User: The target is a DUF4123 domain-containing protein from Alphaproteobacteria: MSVSEAWIGDCHLKEIDGQRECRCQVAVWADGFDVFHARLMEHLEAQGLNLLWVEEGLSASHYLRRHRDQQSQIGVLARAVHGGHPVELGPVNFQNVGIGPEAEQNYLAYDDIADPSPLDDQFGVWPVKNVPDMLLDPLFGQLEPENSEIAQDGDVSRGPVMRTYAIIDAAKLQSGFDEIAECGLPCRCLFKGQAAQDLKDVAPYLLELDPSADMTRRLLTYNPKLPESMTTAHLWHKEPGIYIRSCIGFEDIWRHFRKFVRIQDESGKWFYFRFWEPSVLSQLPDILAPENGKLFFARDLTFVVLTANPNAGRIIRRV

The starting minibinder is: MALTKEEIIAEFVTYAPDDGKLSPEQIKELKRPSEPSKVTEEELHEAMKEMARKLTFDDSDDD

A model of the two together, with the target as the first chain:
């Protein structure tokens, strides 16, 4: 009792008359994997590409249950296919010559943020800014909608809303958890079970930021005339956490990052993995094996790394 | 003076005992102030690679 529907796969491809390999996600209108595969092969061959193999060829609903962080991206692909247009390719990512770990390390793209500087005391300024001008777009910018997406689903004048999250280290706050609990933004601890309560003042918390919120201004302010310990007024210099841009909702972002708060070594010992420290996050692309890096740096997440060092602002995303 | 493996991995991890209780020294590590790293990029890379060879997800929803 098979019914045709959108099927999604992660495909490894090779040019028929070349040496370049590439990857892309695809959607295919199919009633099962065999039809998915056959239609995909036919389409790719017409475009001069051989299908090498497919990872996770699943119906779109099954695929999204395993990849909740990719809802907007996969939704666009899935909605593009039907009986009259049975195959749709996502962005094609060409790899270096040869297949190997080095080629897979190109799964990330980087942008530098020009002169990311915090707000100061803003004496004599009206209205008071909550966000430095150079950070408005990186932290709160919105995507342009795709024309076909808007026309098809009736989601009128707006594309996917890009939300802004922060993972804030309560250990950097003078009053610990109390400063987070009182900030008025959605927030939730990443630690599990009793550790969330016992370690509340040193735990990482997911927050959803609002560009008008007082906490947003505090995170992005450094006032050298105030004591460095006065974290109720300014936090930039404490390197309080990391920032994430995504169209994905709070619950799914929270579930994603909770998976990484602990890691286990070969001897079976568990460690708290402090990925919420900007200096740690900035090194992860070079350190994590690609298969682990792809799990952490998910497709629908953009990471914004800000440190007290003015030359270290960076954006990290999947390609 | 060469750093020990334990000193190197402390740049990015803190031991998490099974009962979830940390010693005063471990809590101090979570509260440590920002300071320049004493660990080279190569040392950190090797330590992280060894630690992350078996990344195990904690998929439990037991909050």
């Amino acid at each position: 009792m098979s019914v045709s529907e959108a099927w999604i796969g992660d495909c490894h491809l090779k040019e028929i008359d070349g040496q370049r390999e590439c990857r892309c996600q695809v959607a295919v209108w199919a009633d099962g994997f065999d039809v998915f595969h056959a239609r995909l092969m036919e389409h790719l061959e017409a475009q001069g590409l051989n299908l090498l193999w497919v990872e996770e060829g699943l119906s779109a609903s099954h695929y999204l249950r395993r990849h909740r962080d990719q809802q907007s991206q996969i939704g666009v692909l899935a909605r593009a296919v039907h009986g009259g247009h049975p195959v749709e390719l996502g962005p094609v990512n060409f790899q270096n010559v040869g297949i190997g770990p080095e080629a897979e390390q190109n799964y990330l793209a980087y942008d530098d943020i020009a002169d990311p500087s915090p707000l100061d005391d803003q004496f004599g300024v009206w209205p008071v800014k909550n966000v430095p001008d150079m950070l408005l777009d990186p932290l709160f910018g919105q995507l342009e909608p795709e024309n076909s997406e808007i026309a098809q689903d009736g989601d009128v004048s707006r594309g996917p809303v890009m939300r802004t999250y922060a993972i804030i280290d309560a250990a950097k706050l003078q009053s610990g958890f109390d400063e987070i609990a009182e900030c008025g933004l959605p927030c939730r601890c990443l630690f599990k079970g009793q550790a969330a309560q016992d370690l509340k003042d040193v735990a990482p918390y997911l927050l959803e930021l609002d560009p008008s919120a007082d906490m947003t201004r505090r995170l992005l302010t450094y006032n050298p005339k105030l004591p460095e310990s006065m974290t109720t007024a300014h936090l930039w210099h404490k390197e309080p956490g990391i920032y994430i841009r995504s169209c994905i909702g709070f619950e799914d972002i929270w579930r994603h990052f909770r998976k990484f708060v602990r890691i286990q070594d070969e001897s079976g010992k568990w460690f708290y993995f402090r990925f919420w420290e900007p200096s740690v996050l900035s090194q992860l692309p070079d350190i994590l094996a690609p298969e682990n890096g792809k799990l952490f740096f998910a497709r629908d997440l953009t990471f914004v790394v800000l440190t007290a060092n003015p030359n270290a602002g960076r954006i990290i995303r999947r390609v | 003076m060469a750093l020990t493996k334990e000193e190197i991995i402390a740049e990015f991890v803190t031991y998490a005992p099974d009962d979830g209780k940390l010693s005063p020294e471990q809590i101090k590590e979570l509260k440590r102030p920002s300071e320049p790293s004493k660990v080279t990029e190569e040392e950190l890379h090797e330590a992280m690679k060894e630690m992350a060879r078996k990344l195990t997800f904690d998929d439990s929803d037991d909050d």

Reply: All structures and effects on binding here are computed estimates, presumably reasonable but not measured.

User: Binder M48, in helix 3, has no clear contacts, since the starting design docks unreliably. With M48→S, would binding get stronger?

Reply: No, predicted binding stays about the same. Docking remains uncertain, and the change is dropped.

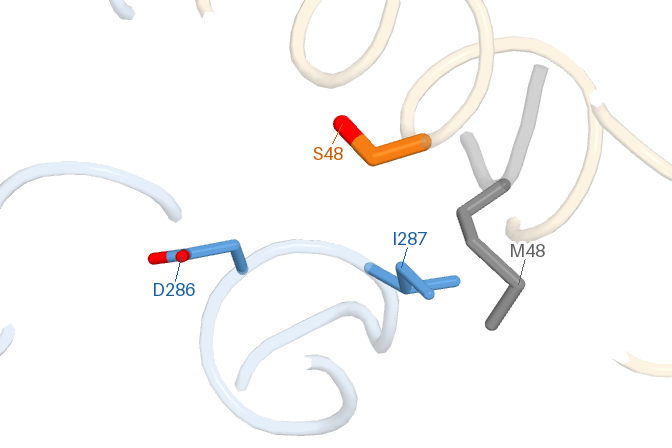
M48→S near target D286 and I287, with the old side chain overlaid in gray, the new one orange and target residues blue. Only one of the repeated predictions is pictured each time, with dashes for its possible hydrogen bonds; only those that persist from model to model count as bonds in the text.

User: Would I9→W in helix 1 with A52→L in helix 3, both lacking known partners, be a gain or a loss?

Reply: Neither, as modelled. The larger side chains leave the binder's placement unresolved.

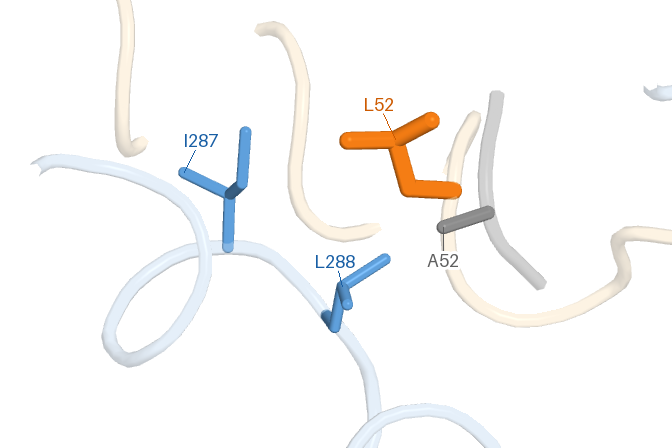
A52→L overlaid near target I287 and L288.

User: Rate D18→S, S34→N and D59→S, at loop positions with undefined contacts: helps, hurts or neutral?

Reply: Neutral, by prediction. This mutant finds no dependable position either.

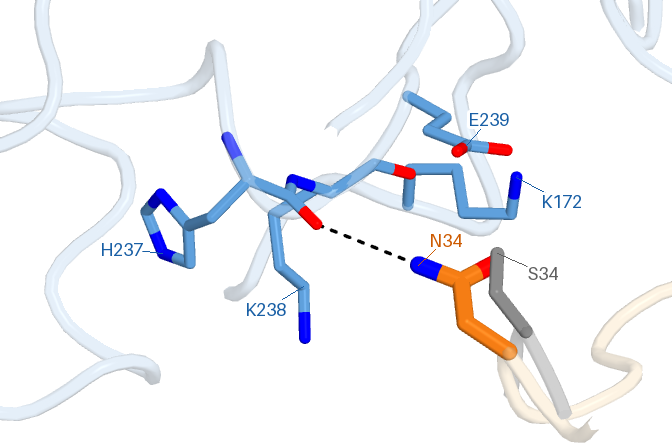
S34→N overlaid near target K172, H237, K238 and E239.

User: Binder F12, in helix 1, has no established partner. Would you estimate that F12→R strengthens, weakens or preserves binding?

Reply: Preserves it, by this estimate. R12 rests against target V280, apparently to little benefit, and is not kept.

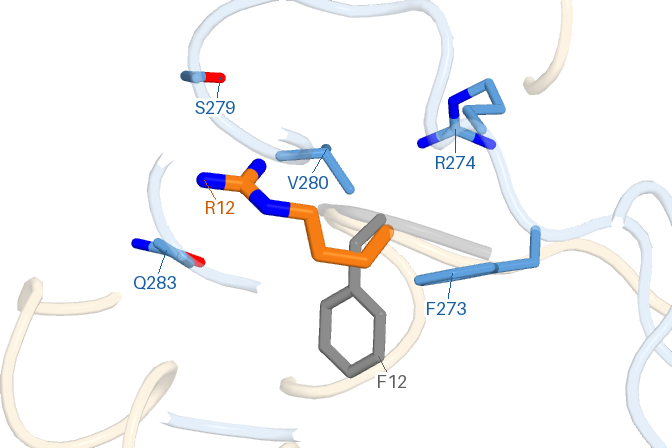
F12→R near target F273, R274, S279, V280 and Q283.

User: Do K54→R and L55→K, in a loop with uncertain contacts, disrupt association?

Reply: Yes, predicted association weakens. Losing a hydrophobic side chain may matter, but there is no trustworthy arrangement to confirm it.

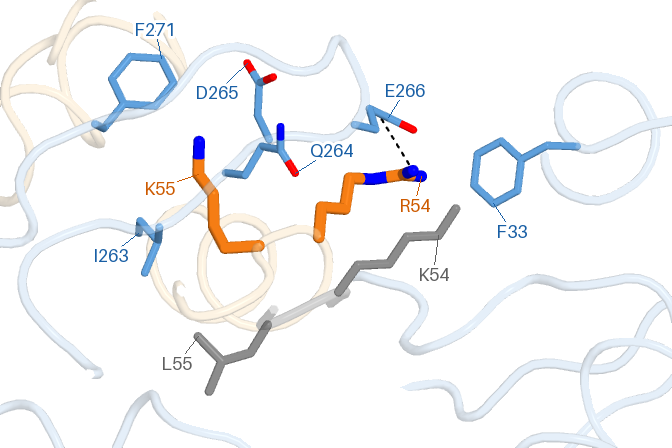
K54→R and L55→K overlaid near target I263, Q264, E266 and F271.

User: With R32→N and T56→E, also at unplaced loop positions, would binding get stronger?

Reply: No, it is expected to weaken. The contacts remain too uncertain to explain why.

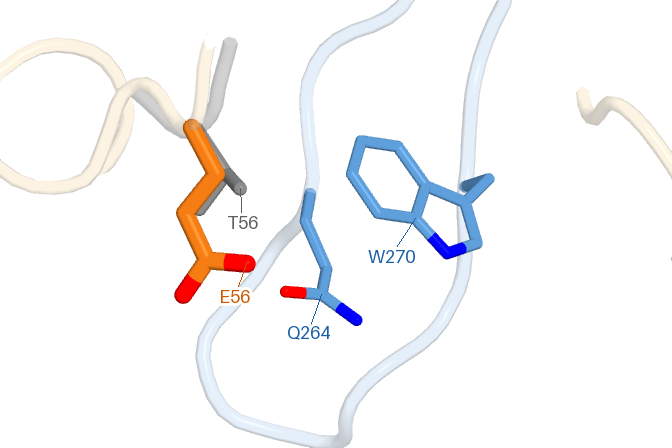
T56→E near target Q264 and W270.

User: Would G20→F in a loop with L30→V in helix 2, neither with clear partners, be a gain or a loss?

Reply: A predicted loss. Docking stays unresolved, and neither change can be blamed alone.

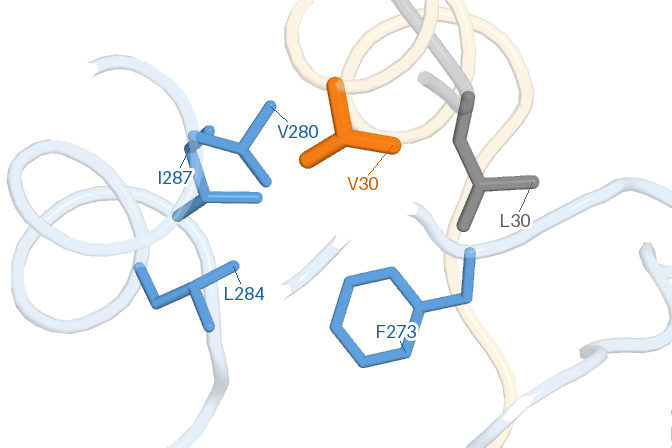
L30→V overlaid near target F273, V280, L284 and I287.

User: How do you rate V13→N, at a strand position without defined contacts?

Reply: It hurts predicted binding, so the start remains the best design so far. No reliable contacts emerge, though asparagine generally suits strands less well than valine.

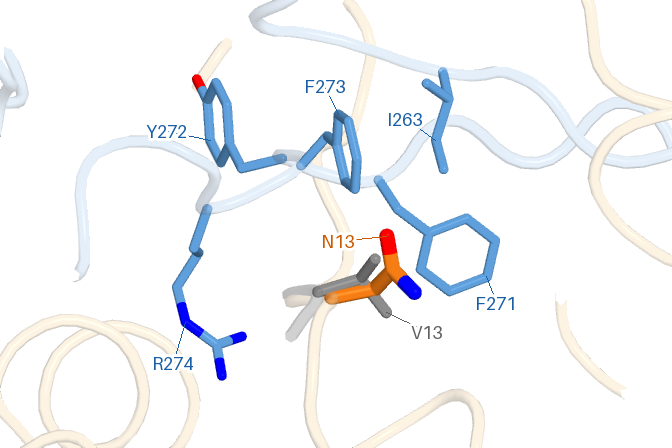
V13→N near target I263 and F271 through R274.

User: Binder A16, in the loop after that strand, has no assigned partner. Does A16→I strengthen, weaken or preserve binding?

Reply: Strengthens it greatly, by this estimate. I16 nestles against target R262, W270, F271 and Y272, forming a backbone-to-backbone hydrogen bond with W270. The larger hydrophobic side chain probably anchors the binder on this aromatic patch. This becomes the best design so far.

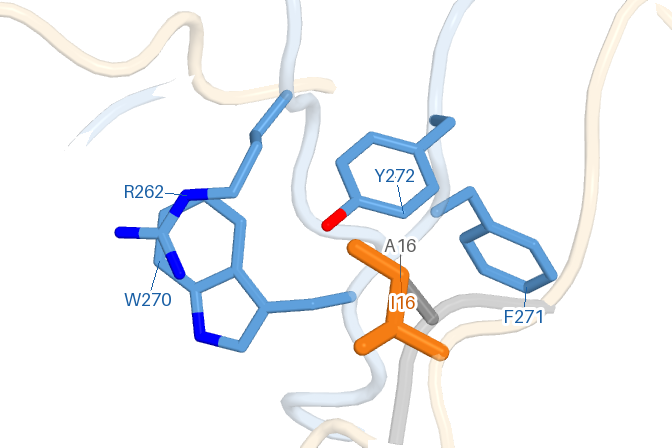
A16→I overlaid near target R262, W270, F271 and Y272.

User: In that design's helix 3, E43 has no lasting contact and E46 grazes target V54. Do E43→Q and E46→A disrupt association?

Reply: No, predicted association improves, and both carry forward. Q43 lies against target L52 and hydrogen-bonds to its backbone, while A46 meets target W53. Binder K5 gains contact with W53 and a salt bridge to target E55, though binder D58 loses a backbone hydrogen bond to target K259. Removing two negative charges may ease the approach to this partly hydrophobic, partly acidic strand.

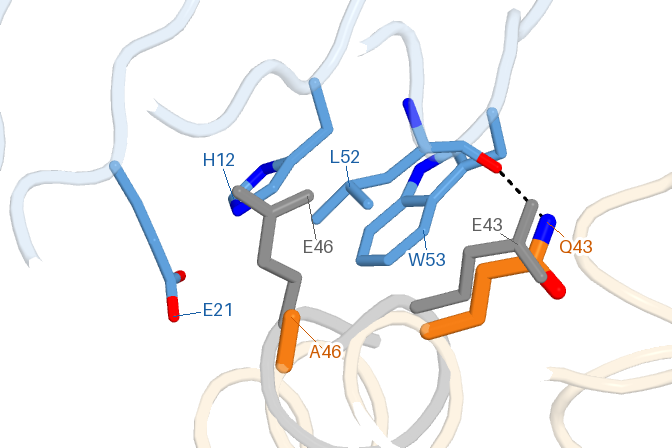
E43→Q and E46→A overlaid near target H12, E21, L52 and W53.

User: In helix 1, binder E11's backbone hydrogen-bonds to target R274. H45 in helix 3 brushes target Q283, D286 and I287, and loop residue L55 contacts target I263. Would E11→A, H45→R and L55→I make binding stronger?

Reply: No, it is predicted to weaken, so they are dropped. A11 and I55 keep those contacts, and R45 only skims D286 and I287. Binder T14, L30 and M48 lose their packing against target Y272, R274 and V280 respectively, which may explain the decline.

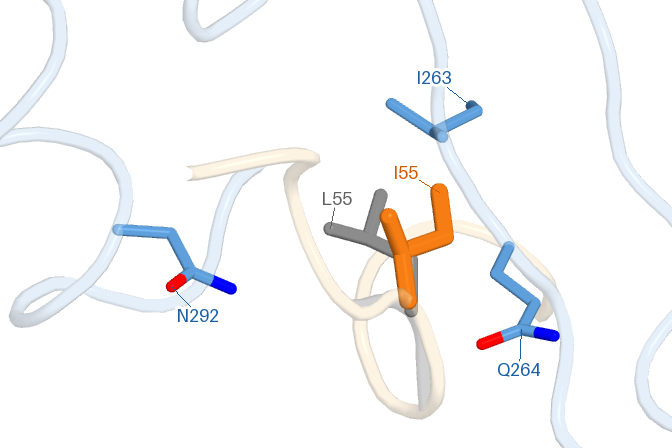
L55→I near target I263, Q264 and N292.

User: Binder I9, A52 and L55 touch target F271, I287 and I263 respectively. Would I9→M, A52→L and L55→I be a gain or a loss?

Reply: A predicted gain, giving a new best design so far. Binder L52 reaches target F273, I287 and L288, I55 touches target I263 and Q264, and M9 has no stable contact. Elsewhere, binder D58 regains its bond to target K259 and S60 bonds to target K192, while some packing is lost. Leucine plausibly fills a hydrophobic hollow better than alanine, but no change is isolated, and both A52→L and L55→I also appear in mutants that bring no gain.

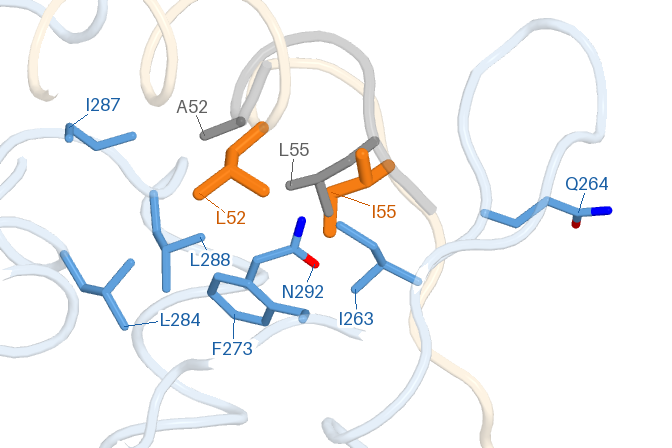
A52→L and L55→I near target I263, Q264, F273, I287 and L288.

User: Binder loop residue L3 grazes target W53, and E29 in helix 2 has no regular partner. Does L3→F with E29→Q help, hurt or stay neutral?

Reply: Neutral, as modelled, so neither is kept. F3 meets target F33 and H37 and pairs with target V54's backbone, while Q29 brushes target R274. Binder A2 loses its contacts with F33 and H37, so this may simply be an exchange.

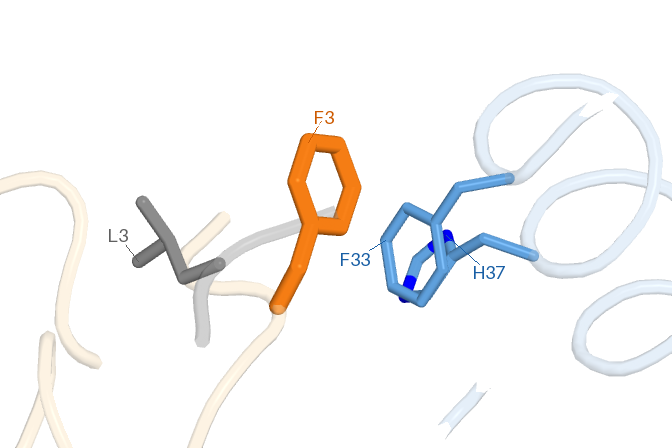
L3→F near target F33 and H37.

User: Binder K5, in helix 1, contacts target W53 and salt-bridges E55. E11 skims target R274, E277 and V280, and M48 sits against target V280, L284 and I287. What is your estimate for K5→F, E11→S and M48→F?

Reply: They weaken binding greatly, by this estimate. F5 keeps W53 but loses the salt bridge, S11's backbone bonds to R274, and F48 trades V280 for target F273. Binder K49's salt bridge to target E21 also goes, along with packing by binder L30 and H45. Lost charge pairing and a bulky ring shifting helix 3 could both contribute.

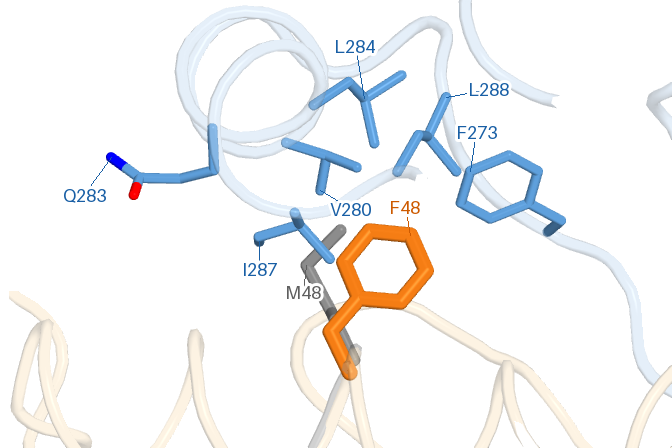
M48→F near target F273, V280, L284 and I287.

User: Which design is best overall?

Reply: The one carrying I9→M, A16→I, E43→Q, E46→A, A52→L and L55→I, predicted to bind far better than the start: MALTKEEIMAEFVTYIPDDGKLSPEQIKELKRPSEPSKVTEEQLHAAMKEMLRKITFDDSDDD

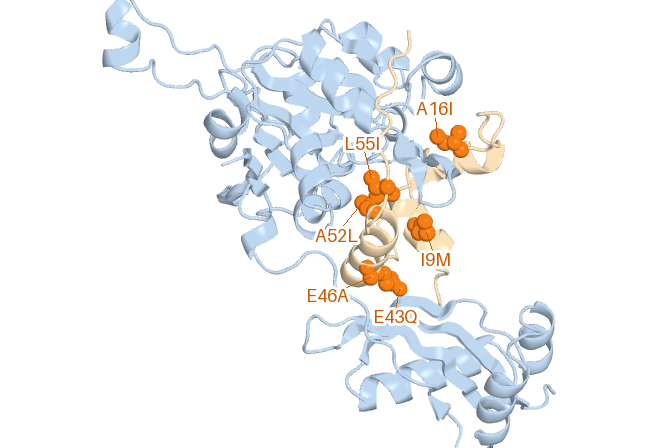
The final complex, with the target pale blue, the binder pale orange and changed side chains as orange spheres.

User: What does this target want from a binder?

Reply: Most clearly, the predictions favor isoleucine at binder position 16 against the target's aromatic W270 to Y272 strand, alongside binder V13 and Y15. In helix 3, they favor uncharged Q43 and small A46 beside target L52 and W53, and nonaromatic hydrophobic residues at 48 and 52 around target I287, though that evidence comes from combined changes. Binder I55 and F57 cover target I263, while binder K5 and K49 pair with target E55 and E21, and the acidic tail meets target K192, R258 and R262.

The predictions argue against asparagine at binder position 13 and, more tentatively, against charges at 55 or 56 and phenylalanine at 5 or 48.